The target was the energy transducer TonB from Parashewanella hymeniacidonis.

Target sequence: MPINAAGKFNQYWITEKDQQNTILTLKQRNLLQKHSVKVVATYLVDSNGNVYDVKITESNGEGLFAEKVKLSLQRRVYKPAKTNPNRQPVYNRSQAEFAINKK

Starting antibody Fv, with heavy (HC) and light (LC) chains each numbered sequentially: VH: EVQLVESGGGVVQPGGSLRLSCVASGFTFSNSGMNWVRQAPGKGLEWVAFVLGNNGFDYYAESVRGRFTISRDDSKNTVFLQMDSLRPEDTAIYYCAKTRPPIFFWFDNVPLDHWGQGTLVTVSS VL: QSALTQPASVSGSPGQSITISCTGTSSDIGGYNDVSWYRQHPGEAPKAIIFDDSRRLSGISNRFSGSKFGNTASLTISGLQAEDEADYYCAAYLGFGRWLFGGGTKVTVL

Predicted starting complex, target first:
Amino acid sequence: MPINAAGKFNQYWITEKDQQNTILTLKQRNLLQKHSVKVVATYLVDSNGNVYDVKITESNGEGLFAEKVKLSLQRRVYKPAKTNPNRQPVYNRSQAEFAINKK
Amino acid sequence: EVQLVESGGGVVQPGGSLRLSCVASGFTFSNSGMNWVRQAPGKGLEWVAFVLGNNGFDYYAESVRGRFTISRDDSKNTVFLQMDSLRPEDTAIYYCAKTRPPIFFWFDNVPLDHWGQGTLVTVSS
Amino acid sequence: QSALTQPASVSGSPGQSITISCTGTSSDIGGYNDVSWYRQHPGEAPKAIIFDDSRRLSGISNRFSGSKFGNTASLTISGLQAEDEADYYCAAYLGFGRWLFGGGTKVTVL
């Protein structure tokens, strides 16, 4: 049964692979010229270190970044920390911040 | 090896101005967020200002907003803190510190992972 | 706006474990904000030891561990040694390069 890590996530799982798509749509780039974007998501890390059940809980990105955040989290892979020999599934909460240098 | 070297500290009267510099080496400067953090004598740490890039996302502590300006020159690997309208409570060691925020997509929230030695600013009448 | 709350001092004997608390609000520690810990020996610049609530920086002894529950983060130092005598600061990342520091804790090794 998955548990909420409650600030102890790195005692259960360590990032092994994190592949980010840095390509932005024109709408995304135009919004970032106006202001930075923060997106908060919750997700499950299962006993194999794979990500499921991604939900966006906060965003100031007008919905433009939700799919990018979801896909990035779904492609992320975790390995068990030494303190997690039983591969305990846990819920996690993460934030993504998007910004670009202005021209 | 990462190095951050602050300079420009000194003694100044209230209402005066100083410009601090921090020269960086050992990393790709343009990919890093740059910060100033200060420590008053015998006191704790206080974050002062952050800049992500040129003419972009700069942020300030409320205690210095409107008086201090952070800037950077990526061609010289240098970050600056222009301090105007200085007050006695601005007396502190000012540290330059870096972080590596993601530029486009996903922050791996790293700490202020490298700090300079600090430069002392004294504001006294 | 107010600094995160840390005890002013904590002491322990060599070989013991101590814990430094860092208490904030749902707007900083209790939200989505990652906590970092910094050690400062006298006369030196601060040095990062823990980030992302519980991850040690490279070269930091596994005697240092971090955790967070609700609005409180904790740094535990096990196997206390003389070189652990220093000031320790927590900091919450508030987003977009902003940091909120705790007031600091002086650790004394008896």

All structures and binding outcomes here were computed predictions, not measurements.

Following HC L52I and LC Y93L, the antibody was predicted to bind more weakly. HC Leu52 in CDR-H2 had only grazed target Ala99 and Asn101, whereas LC Tyr93 in CDR-L3 had packed against target Glu97 and hydrogen-bonded to it. The design gave no reliable pose. Leucine's lack of a hydroxyl was a plausible cause, though the changes were not separated.

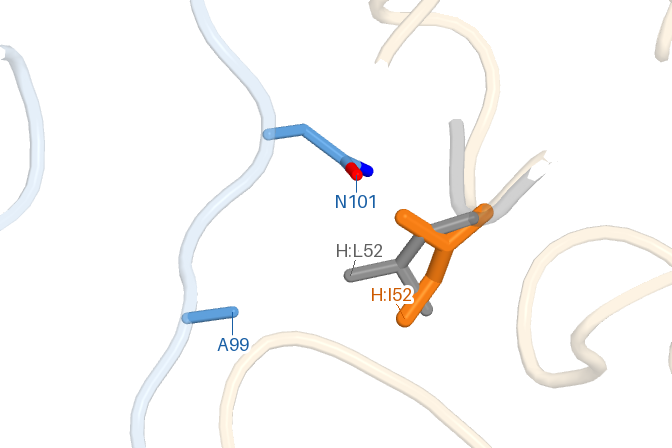
HC L52I laid onto the earlier pose near target Ala99 and Asn101, with the old side chain gray, the new one orange and target residues blue. Throughout, dashed lines are the polar contacts of just the one model drawn; the text counts only contacts that most of the models share.

The design with HC F105D and W106P was expected to associate less readily than the running best. In CDR-H3, Phe105 had lain against target Gln20, Lys68, Ser72 and Phe98, and Trp106 against target Gln20, Val69, Leu73, Arg76 and Ser94 to Ala96. No dependable pose emerged. Swapping these rings for a charge and a backbone-restricting proline probably removed much of the buried surface.

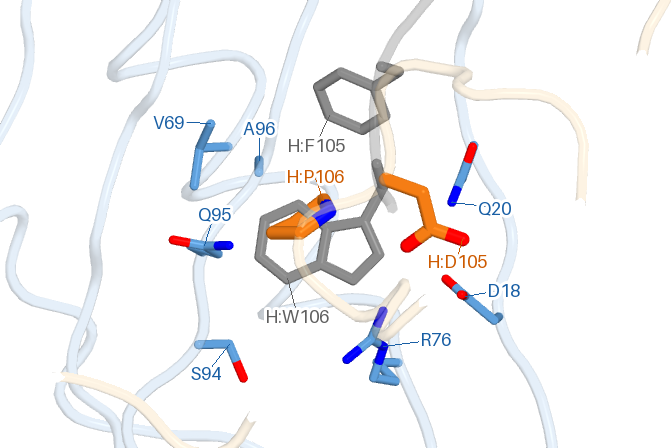
HC F105D and W106P laid onto the earlier pose near target Gln20, Val69, Arg76 and Gln95.

The predicted outcome for HC W106F with LC Y32F, against the running best, was a wash. HC Phe106 kept the tryptophan's partners except target Gln20 and made a backbone hydrogen bond with target Arg76. LC Phe32 in CDR-L1 extended its contact from target Arg93 to Ser94 and Gln95, while LC Phe96 left target Val37 and Lys38. Plainer rings seemed tolerable, but neither was kept.

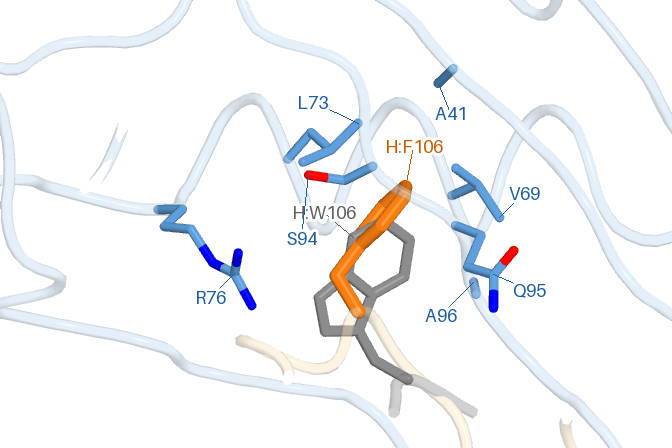
HC W106F among target Val69, Leu73, Arg76 and Ser94 to Ala96.

Modeled next were HC I103V and LC F96L, which appeared to leave binding unaffected. HC Val103 barely reached target Ala99, losing the isoleucine's backbone hydrogen bond. LC Leu96 in CDR-L3 retained target Ser36, Lys38 and a backbone hydrogen bond with Glu97, but gave up packing on Val37 and Glu97. New contacts, including a hydrogen bond from HC Tyr59 to target Ser36, may have compensated. The starting design remained the running best.

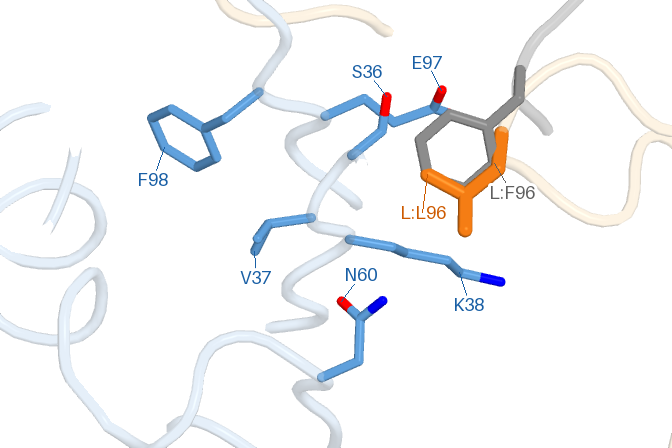
LC F96L beside target Ser36, Val37, Lys38 and Glu97.

Relative to the running best, HC G53D with LC F96N was predicted to disfavor complex formation. HC Gly53 in CDR-H2 had just brushed target Asn101, and LC Phe96 had covered target Ser36 to Lys38 and Glu97. The design could not be placed with confidence. Asparagine may have been too small and polar to replace the ring, or aspartate may have strained CDR-H2.

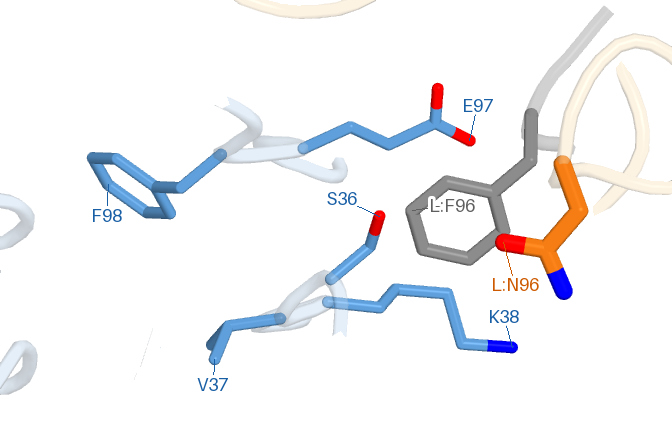
LC F96N laid onto the earlier pose near target Ser36 to Lys38 and Glu97.

The HC F107L design showed essentially unchanged predicted binding and was not kept. Leucine at this CDR-H3 position packed against target Glu97 as phenylalanine had, suggesting that a ring alone added little beside the acid.

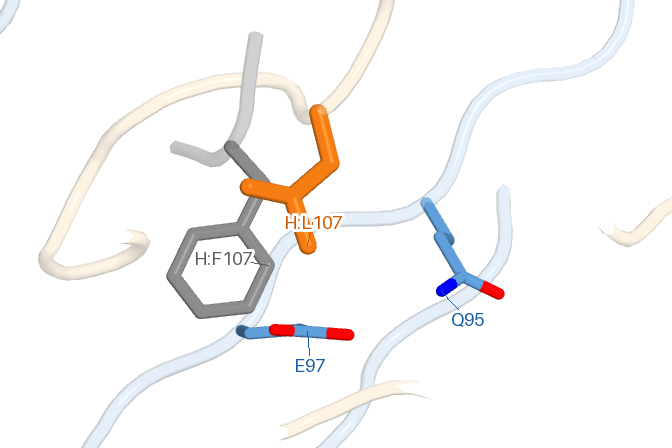
HC F107L next to target Gln95 and Glu97.

Following HC W106Y, the antibody was predicted to bind about as strongly as before, and the change was dropped. HC Tyr106 gave up the tryptophan's broad packing and only skimmed target Gln95 to Glu97. However, HC Phe107 moved from target Glu97 to Leu73 and Arg76, so the neighboring ring apparently covered part of the vacated surface.

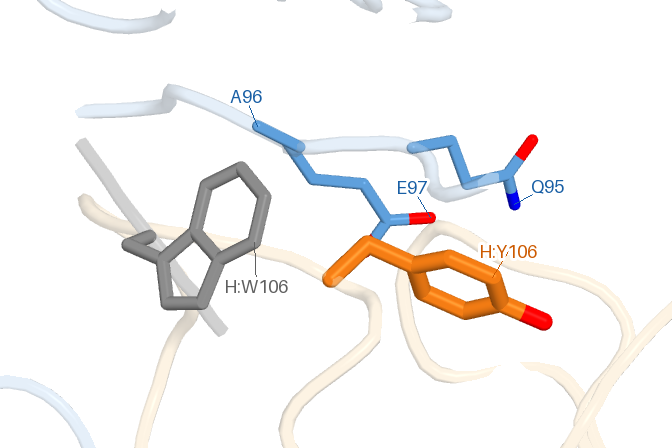
HC W106Y near target Gln95, Ala96 and Glu97, with the old binder laid onto the new pose.

With LC D52I and Y93L, the antibody was expected to associate less readily than the running best. LC Asp52 in CDR-L2 had made a backbone hydrogen bond with target Asn10, and LC Tyr93 had bonded to target Glu97. No credible pose was found. Both designs containing Y93L had now lost ground, which cast suspicion on it without isolating it.

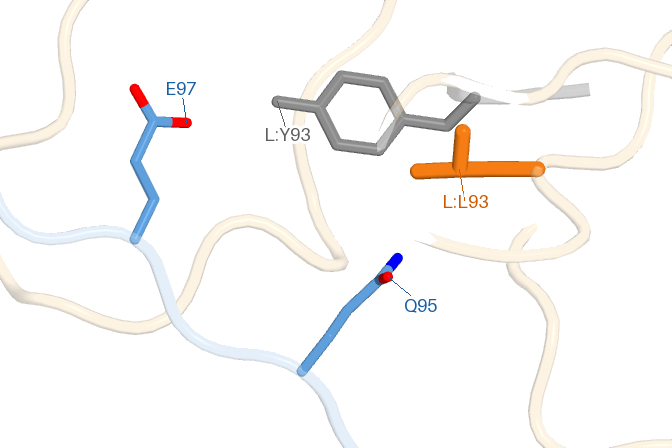
LC Y93L near target Gln95 and Glu97.

The predicted outcome for HC F107Y was a large gain, and it became the running best. Where phenylalanine had only packed against target Glu97, tyrosine also hydrogen-bonded to it, packed on target Gln95 and paired with that residue's backbone. Since leucine had made no difference, the hydroxyl probably mattered, offering the carboxylate a donor and settling the loop along the target strand. HC Ile103 also gained target Thr22 and HC Phe104 gained Ala96, while LC Tyr93 lost its packing on Glu97 and LC Arg55 left target Asn10.

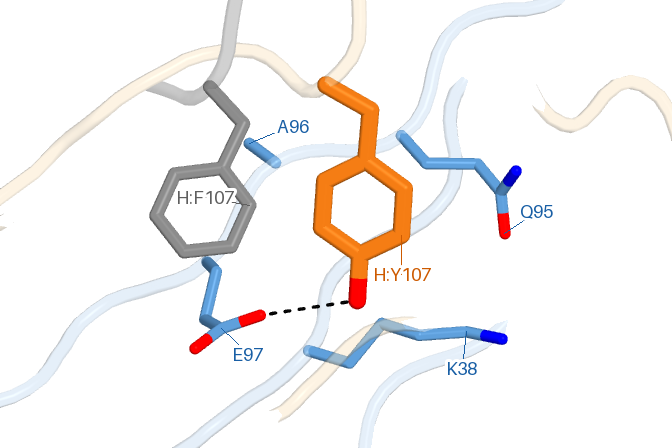
HC F107Y with target Lys38, Gln95, Ala96 and Glu97.

HC P101F and D108N, modeled together on that background, appeared to enhance binding, and both were carried forward. Within CDR-H3, Pro101 had made no lasting contact, whereas Phe101 packed on target Ala99. HC Asp108 had formed a salt bridge with target Arg76 in the running best, and Asn108 had no steady partner. HC Trp106 also lost target Val69 and Ser72. The new nonpolar contact may have outweighed these losses, but neither change was tested alone.

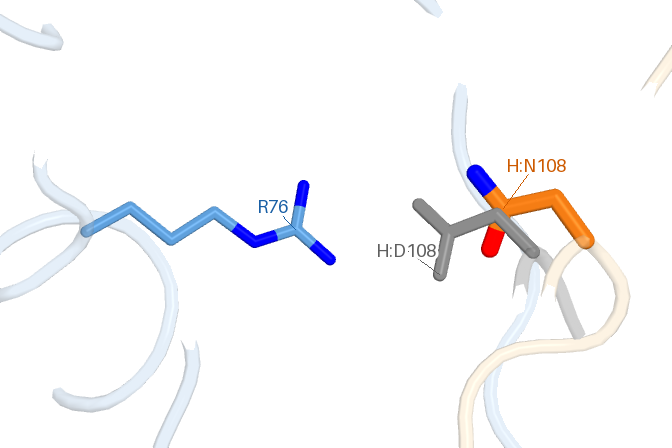
HC D108N near target Arg76.

Relative to the running best, HC N55D with V110I was predicted to favor complex formation strongly, and the pair was adopted. HC residue 55 in CDR-H2 only grazed target Lys102 before and after, and HC residue 110 in CDR-H3 had no steady contact in either form. LC Phe96 picked up target Val37. The contacts did not explain so large a gain, though attraction to nearby lysines or firmer loop support was conceivable.

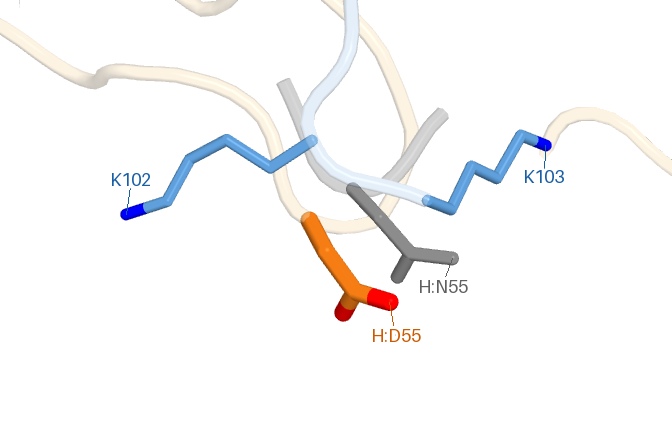
HC N55D near target Lys102 and Lys103.

The design with LC F96L alone showed poorer predicted binding and was set aside. Leucine kept target Ser36 and the backbone hydrogen bond with Glu97, but lost the ring's packing on Val37, Lys38 and Glu97, and HC Ile103 left target Thr22. The broader ring seemed to suit this strand better. Leucine's earlier neutral result had come on another background, alongside HC I103V and possibly compensating contacts.

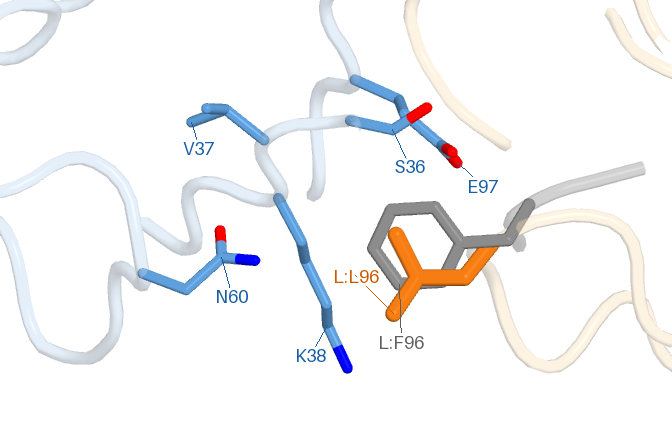
LC F96L near target Ser36, Val37, Lys38 and Glu97.

Following HC S30G and F104P, the antibody was predicted to bind far more weakly. HC Ser30 in CDR-H1 had made only a glancing contact with target Asn101, which glycine lost. HC Phe104 had by then occupied a broad site formed by target Gln20, Lys68, Val69, Ser72, Ala96 and Phe98, whereas proline lay against target Thr22 and Leu24. The pose shifted, and HC Phe57, Phe101 and Ile103 lost contacts too. Removing the ring was the likelier cause, although it was not isolated.

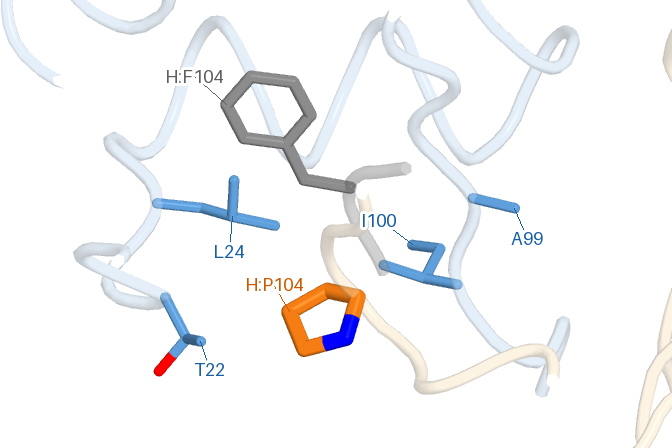
HC F104P near target Thr22, Leu24, Ala99 and Ile100, with the old binder laid onto the new pose.

The HC D55E design was expected to associate about as readily as the running best, which stayed in place. Aspartate had barely reached target Lys102, and the longer glutamate packed on target Lys103. Either acid seemed acceptable beside this basic tail.

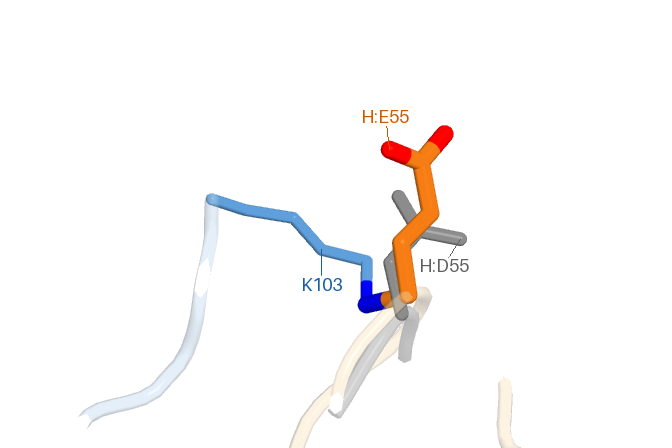
HC D55E beside target Lys103.

The predicted outcome for LC Y32K was a large loss, and it was discarded. Tyrosine had packed on target Arg93 and Gln95. Lysine kept Arg93 and formed a salt bridge with target Glu58, but left Gln95. HC Ile103, Phe104 and Tyr107 also lost target Thr22, Val69 and Lys38, respectively. Given that phenylalanine had been tolerated in an earlier pair, the site seemed to prefer a ring to a positive charge beside the arginine.

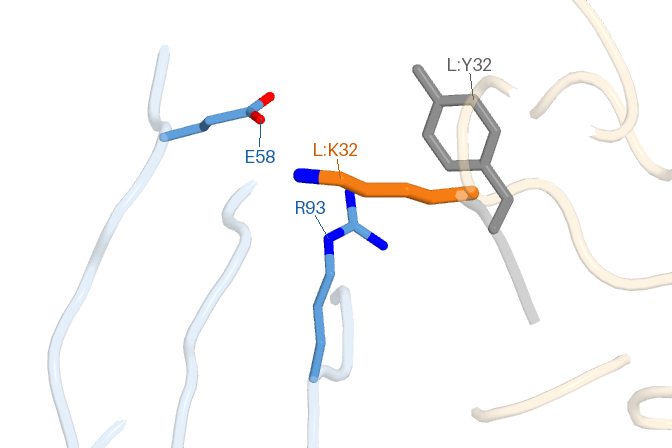
LC Y32K near target Glu58 and Arg93, with the old binder laid onto the new pose.

The best design overall carried HC N55D, P101F, F107Y, D108N and V110I, and was predicted to bind far better than the start, with a confidently modeled interface.

Final sequence: VH: EVQLVESGGGVVQPGGSLRLSCVASGFTFSNSGMNWVRQAPGKGLEWVAFVLGNDGFDYYAESVRGRFTISRDDSKNTVFLQMDSLRPEDTAIYYCAKTRFPIFFWYNNIPLDHWGQGTLVTVSS VL: QSALTQPASVSGSPGQSITISCTGTSSDIGGYNDVSWYRQHPGEAPKAIIFDDSRRLSGISNRFSGSKFGNTASLTISGLQAEDEADYYCAAYLGFGRWLFGGGTKVTVL

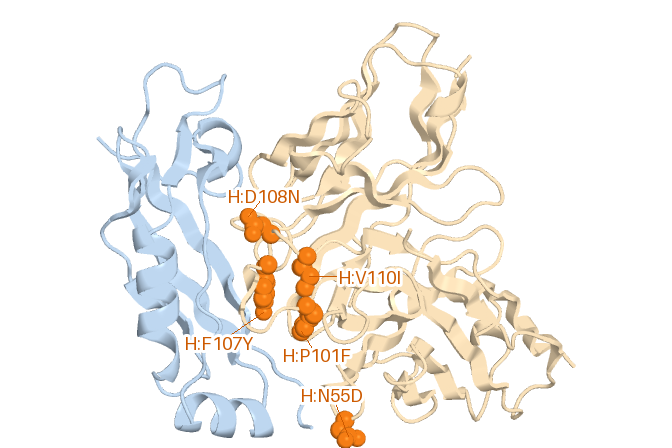
The whole final complex, with the target pale blue, the binder pale orange and side chains that differ from the start as orange spheres.

The predictions favored a CDR-H3 running along target Gln95 to Ala99, held by backbone hydrogen bonds from HC Ile103, Phe105 and Tyr107. Tyrosine at HC 107, bonding to target Glu97, was the clearest single improvement. Rings were also favored at HC 104, against target Val69, Ala96 and Phe98, and at HC 106, against target Leu73 and Arg76 in the final model, although the type of ring at 106 mattered little early on. Phenylalanine at HC 101, an acid at HC 55, asparagine at HC 108 and isoleucine at HC 110 all had support, but were gained only in pairs.

On the light chain, the models favored a ring at LC 32 beside target Arg93, phenylalanine at LC 96 across target Ser36 to Lys38, and probably tyrosine at LC 93 for Glu97. They argued against lysine at LC 32, leucine at LC 96 in the improved design and, on paired evidence, proline or aspartate in place of the central CDR-H3 rings. A salt bridge was no reliable guide to predicted binding, while aromatic packing with well-placed hydrogen bonds served better.